The binder covered a patch on a NifU domain-containing protein from Desulfobacterales, made up of an N-terminal helix, a second helix with the loop after it, and a strand leading into another helix. All structures and binding outcomes here came from computation, not experiment.

Target: MENINQLLEGHSQNYREMALQSDQYQPLRDADGYGKRTGQCGDTVEMYLRISNDTIQEVGFQIEGCLNTNACANTLAYMAKGKCMDDAWNLTSSHIIDYLETLPPHENHCADLACGAFYLALKNAQDHKQTPWKKQYQRSVPL

Starting nanobody: QVQLVESGGGLVQPGRSLRLSCAASGYISDKALRAWYRQAPGKQRELVASILVEGITDYADSVKGRFTISRDNGKNTVYLQMNSLKPEDTAVYYCNVNLSDYWGQGTQVTVSS

A model of the two together, with the target as the first chain:
Amino acid sequence: MENINQLLEGHSQNYREMALQSDQYQPLRDADGYGKRTGQCGDTVEMYLRISNDTIQEVGFQIEGCLNTNACANTLAYMAKGKCMDDAWNLTSSHIIDYLETLPPHENHCADLACGAFYLALKNAQDHKQTPWKKQYQRSVPL
Amino acid sequence: QVQLVESGGGLVQPGRSLRLSCAASGYISDKALRAWYRQAPGKQRELVASILVEGITDYADSVKGRFTISRDNGKNTVYLQMNSLKPEDTAVYYCNVNLSDYWGQGTQVTVSS
């Protein structure tokens, strides 16, 4: 008989894998793009992108939040890695929600939060591409 | 098989604090979900708090803002800091790892005048 955890009861395999993944996408040193977003509940997501040849080579993030936020951030990072910048803008909260299958509807804001931080990181990276001299002012993340 | 030993419970007045500890014997993955549950007499065991890693935590609505779950990096120990205790927090508190069926004896917390 399988053990039942109230937090994971009734969740899909995709959700369980993404919710419990804790060290796949560590914050990046010298990221090409950075974005941070704080939700109304106080949860935060910070996104780090390393970009080469207009393609996302590495994704990192740091969160302060719940398992739902962690699941959403991991799913987004999974979908974003390997995308070119133009395609990356097409990733939405709906893609995250559909992949997880069982994210509670009242927690859909966790997907919005992750996407918001991601779009800020994409914008930041795009701005640095157009004005490379400003990259020297970007905050570095210690490893 | 991992053994879990809860400690730190006691009898306290409302508004006071307690810190529970859960020591584990044997190997527990750093990625294992760690949790505190509680069970009052005649009631079902309920989740109180869980922690995957520092910064990724969940809490029951009844304890948000009052209780804090934490873990000791490099040790097999999880903690529950319980502030502003109320009579309704009276229960036996249990820790659990990775949703196992194993439950220790727990530690009693009693909040009363």

Numbering ran sequentially along each chain, without an antibody scheme. At the start, binder CDR2 lay along the target strand, with G55 and T57 making backbone hydrogen bonds to target G65. Binder K31 in CDR1 paired with target D23, while CDR3 and the framework met the N-terminal helix. Each variant was compared with the template, the best design up to then.

L52->F with G55->K, both in CDR2, was a large predicted loss for binding. L52 had rested against target L20, S22 and L67, and G55 had bonded to the strand. The variant could not be placed reliably, and this result alone could not separate the edits.

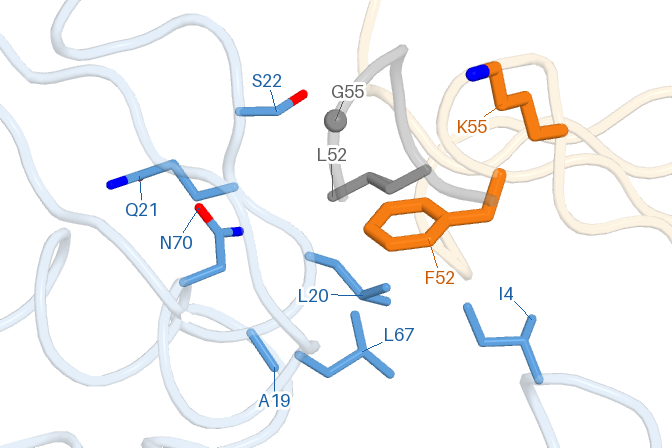
L52->F and G55->K near target L20, S22 and L67, with old side chains gray, new ones orange and target residues blue. The close-ups each come from a single predicted structure, whose polar contacts are dashed; the text counts only contacts that most of the models share.

With G55->K alone engineered in, the target was predicted to find the binder a tighter partner. Lysine kept the backbone bond to target G65 and added packing and a salt bridge with target E64, a plausible source of the gain. Elsewhere, the binder framework picked up target Q6, while binder L99 lost target N5. This variant became the template, and pointed to L52->F as the earlier liability in that setting.

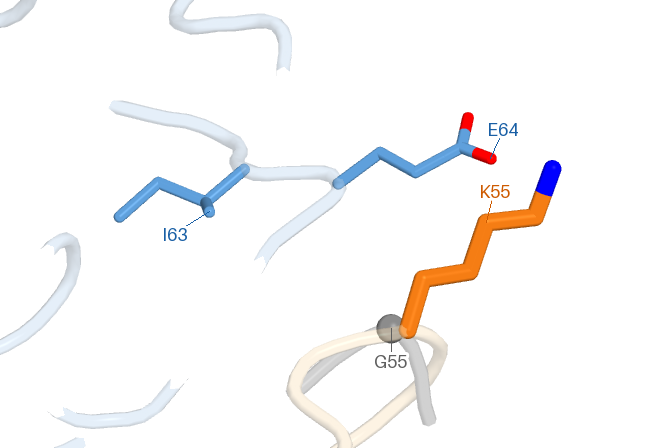
G55->K beside target I63 and E64.

When L52->F and S100->Q went into the binder, predicted affinity fell steeply. L52 had contacted target L20 and L67, whereas S100 in CDR3 had only grazed target I4. No dependable complex emerged. F52 had already fared badly alongside K55, so glutamine's own effect remained unclear.

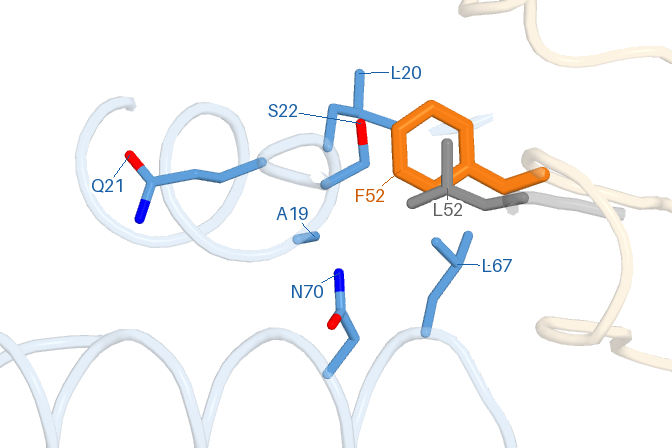
L52->F near target L20, Q21 and L67.

Once L33->I and I56->T were made, the modelled interaction was severely undermined. L33 in CDR1 had bridged target L7 and L20, and I56 in CDR2 had nestled among target Y25, I63, C66, L67 and N70. One edit moved a side-chain branch and the other introduced a hydroxyl into largely nonpolar surroundings. Either might have left the docking so uncertain.

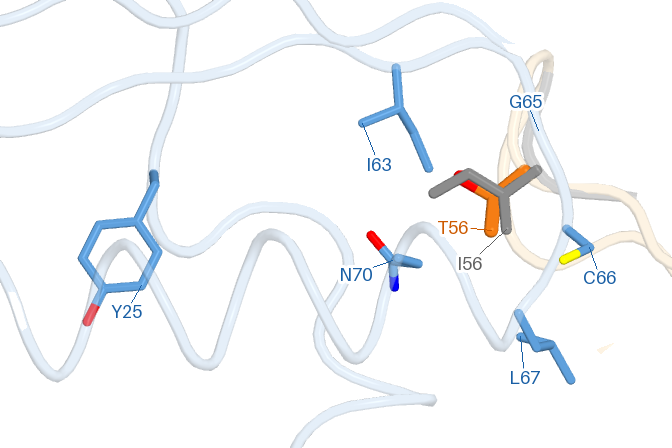
I56->T among target Y25, I63, C66, L67 and N70.

I56->L had a marked consequence for predicted complex formation: a large loss, with no trustworthy binding arrangement. Leucine matches isoleucine in size and greasiness but branches farther from the backbone. The hollow around target Y25, I63 and L67 therefore seemed to select for shape, although isoleucine's preference for extended backbones may also have mattered.

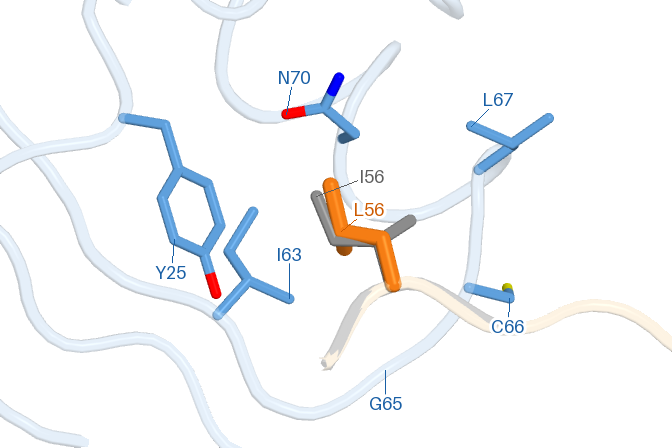
I56->L among target Y25, I63 and L67.

With A32->S, the modelled binder appeared to bind about as tightly as the template. Neither residue at this CDR1 position kept steady contact with the target, which probably explained the tolerance. Binder L33 lost target L20, and framework R45 lost its bond to target Q6. The edit was not retained.

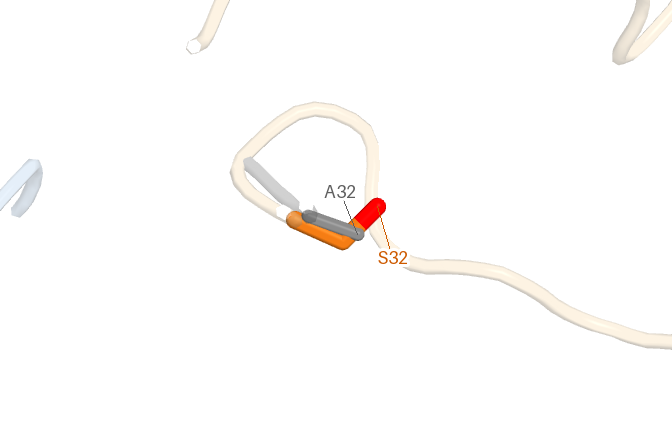
A32->S, with no target residue close enough to draw.

S100->I was a heavy loss for computed binding. Isoleucine did press against target I4, which serine had only brushed. However, binder Y37 lost its hydrogen bond to the I4 backbone, L47 lost target Q6 and S50 lost target L7. The extra bulk may have unseated the N-terminal helix from the framework, outweighing new contacts with target S22 and D23.

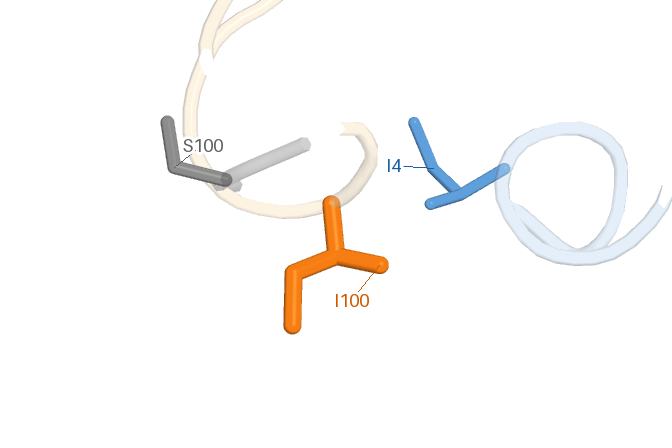
S100->I beside target I4.

With L33->G built in, the target was expected to find a far looser partner. Glycine removed the side chain that had spanned target L7 and L20, and no clear binding mode remained. An empty space between those leucines, or a more flexible CDR1, could have been responsible.

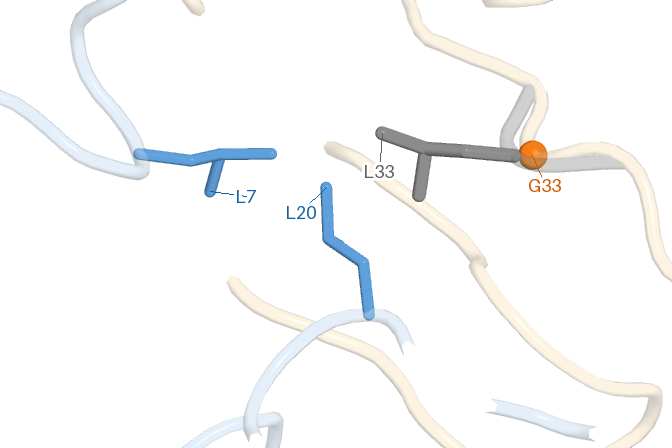
L33->G, laid onto the template's pose, near target L7 and L20.

When I56->P and T57->P were introduced, predicted affinity dropped sharply and the binder's position became uncertain. I56 had filled the hollow beside the target strand, and T57 had bonded to target G65. Proline lacks an amide hydrogen and restricts the backbone, so two in succession probably disrupted both strand pairing and packing.

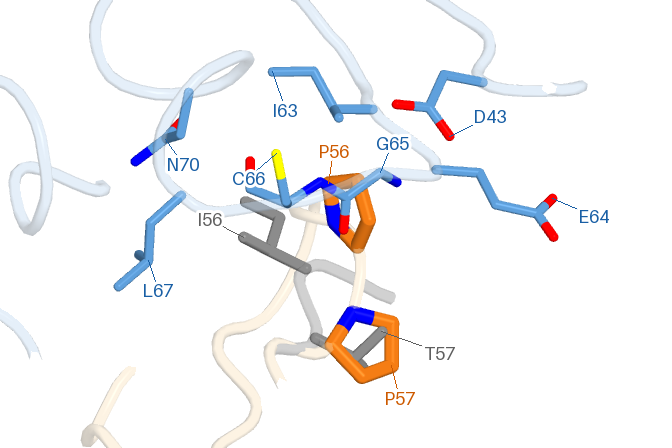
I56->P and T57->P, laid onto the template's pose, near target I63, G65 and L67.

Once I56->L and D58->S were combined, the computed interaction was greatly weakened, leaving no credible complex. D58 in CDR2 had touched target C66 and L67 and hydrogen-bonded to the L67 backbone, which the shorter serine might not reach. Since I56->L alone had already been very costly, serine's share was unknown.

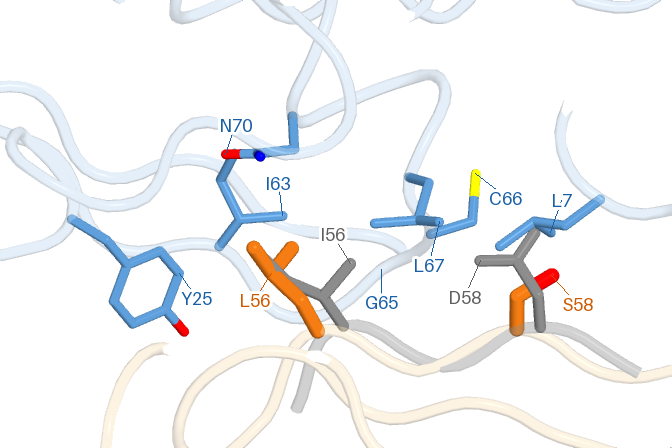
I56->L and D58->S near target I63, C66 and L67.

For K31->R with L33->S, the predicted consequence was a large loss in complex formation. K31 had made a salt bridge with target D23 and a hydrogen bond to the target S22 backbone. Arginine preserved the charge, whereas serine gave up the nonpolar bulk facing target L7 and L20. That made L33->S the likelier cause, though the binder's placement was too doubtful to tell.

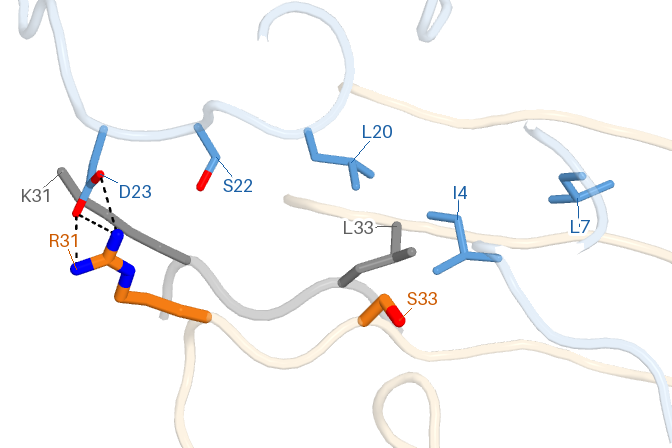
K31->R and L33->S near target L7, L20, S22 and D23.

With L33->N, the binder appeared to bind far less tightly in the prediction, and its orientation was unresolved. Asparagine roughly resembles leucine in outline, but its amide would find no hydrogen-bond partner in the side chains of target L7 and L20. This suggested that the position needed nonpolar character as well as volume.

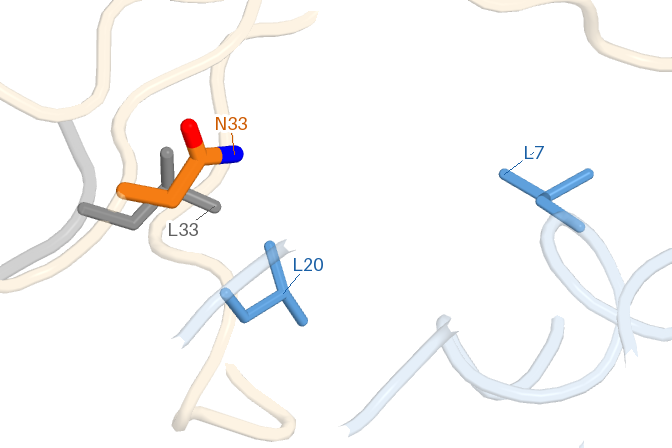
L33->N near target L7 and L20.

I56->Y with D58->F was a major predicted loss for binding. Tyrosine brought a large ring to the hollow that I56 had filled, and phenylalanine could not reproduce the D58 side chain's hydrogen bonding at target L67. Crowding or lost polarity might have explained why the complex was poorly defined.

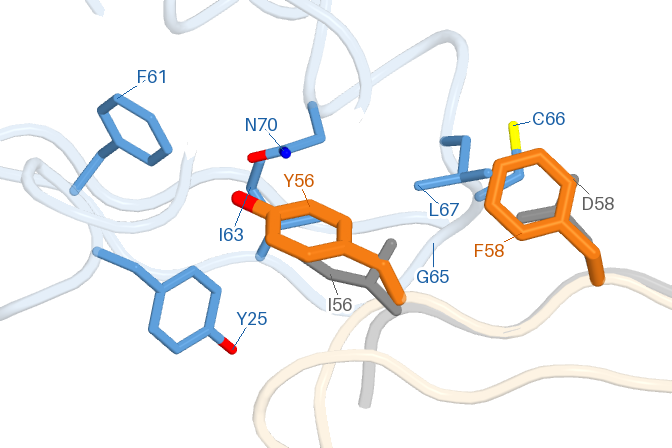
I56->Y and D58->F, laid onto the template's pose, near target Y25, I63, C66 and L67.

With L99->Y engineered into CDR3, the target was predicted to find a much looser partner. L99 had leaned on target I4, but the tyrosine variant yielded no convincing arrangement. A long ring with a polar tip may have fitted badly beside the N-terminal helix.

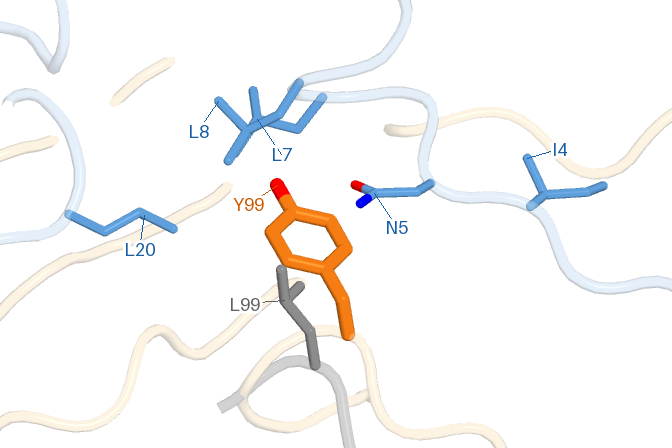
L99->Y near target I4, L7 and L20.

When D58->N and L99->P were put in, predicted affinity fell, though less drastically. N58 contacted target L7 and L67 but lost target C66 and the bond to the L67 backbone. That bond lay at the start of a helix, where negative charge is often favorable. P99 and binder W103 both lost target I4, binder N98 gained it, and binder Y37 shifted its hydrogen bond to target N3. Either edit could have caused the decline.

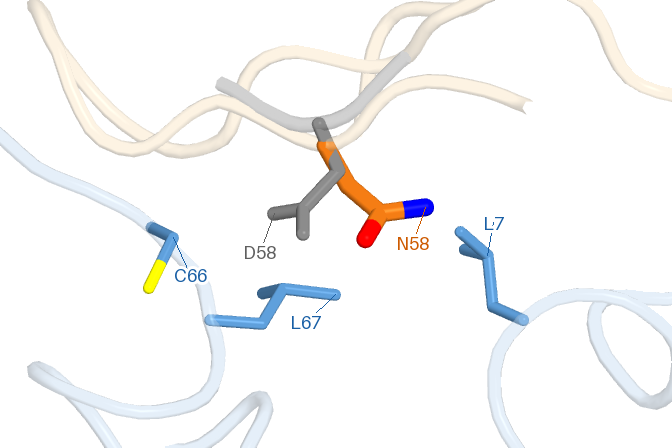
D58->N near target L7, C66 and L67.

Once L52->F and V53->I were made together, the predicted interaction was strengthened. F52 kept target L20 and L67 and added Q21. I53 kept valine's contact with target Y25 and reached S22, while binder D58 regained target L7. This design differed from the first variant only by V53->I, so isoleucine evidently made the phenylalanine workable, perhaps by adjusting how CDR2 sat against the target loop. V53->I was never tried alone. Both edits were kept.

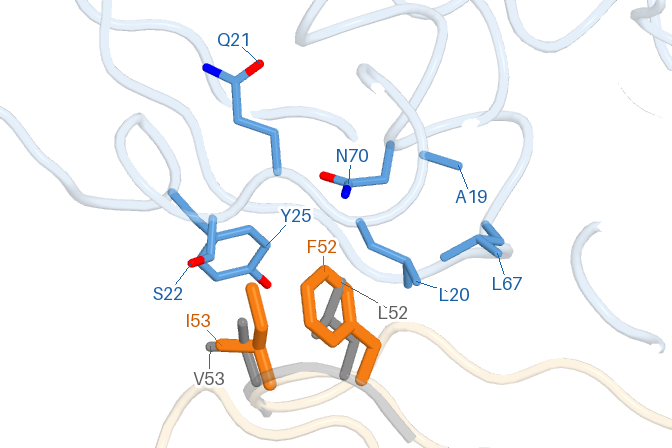
L52->F and V53->I near target L20, Q21, S22, Y25 and L67.

The best design thus carried L52->F, V53->I and G55->K. Its predicted binding was far better than that of the start, with moderate confidence in the interface.

Final nanobody: QVQLVESGGGLVQPGRSLRLSCAASGYISDKALRAWYRQAPGKQRELVASIFIEKITDYADSVKGRFTISRDNGKNTVYLQMNSLKPEDTAVYYCNVNLSDYWGQGTQVTVSS

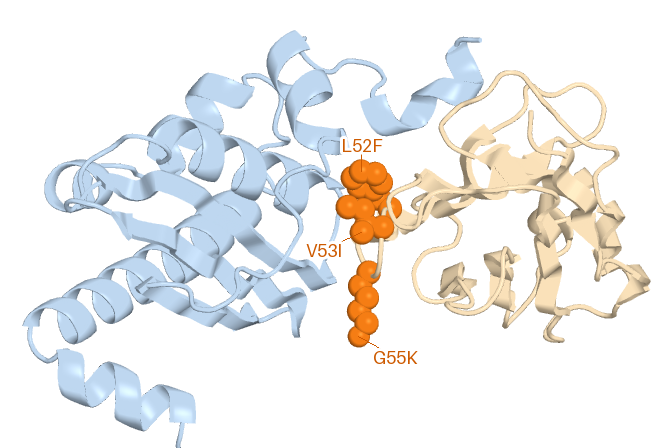
The final complex, with the target pale blue, the binder pale orange and side chains differing from the start as orange spheres.

The predictions favored a binder whose CDR2 paired with the backbone of target G65, with isoleucine at 56 among target Y25, I63 and L67, and aspartate at 58 bonding to the L67 backbone. They favored leucine at binder 33 between target L7 and L20, and F52 together with I53 against target L20 through Y25. Lysines suited binder 55 and 31, beside target E64 and S22, although neither retained its salt bridge in the final model. Binder Y37, R45, L47 and W103 held the N-terminal helix. The changes to avoid were small or polar residues at 33, reshaping of 56, prolines in the paired segment, added bulk at 99 or 100, and F52 without I53.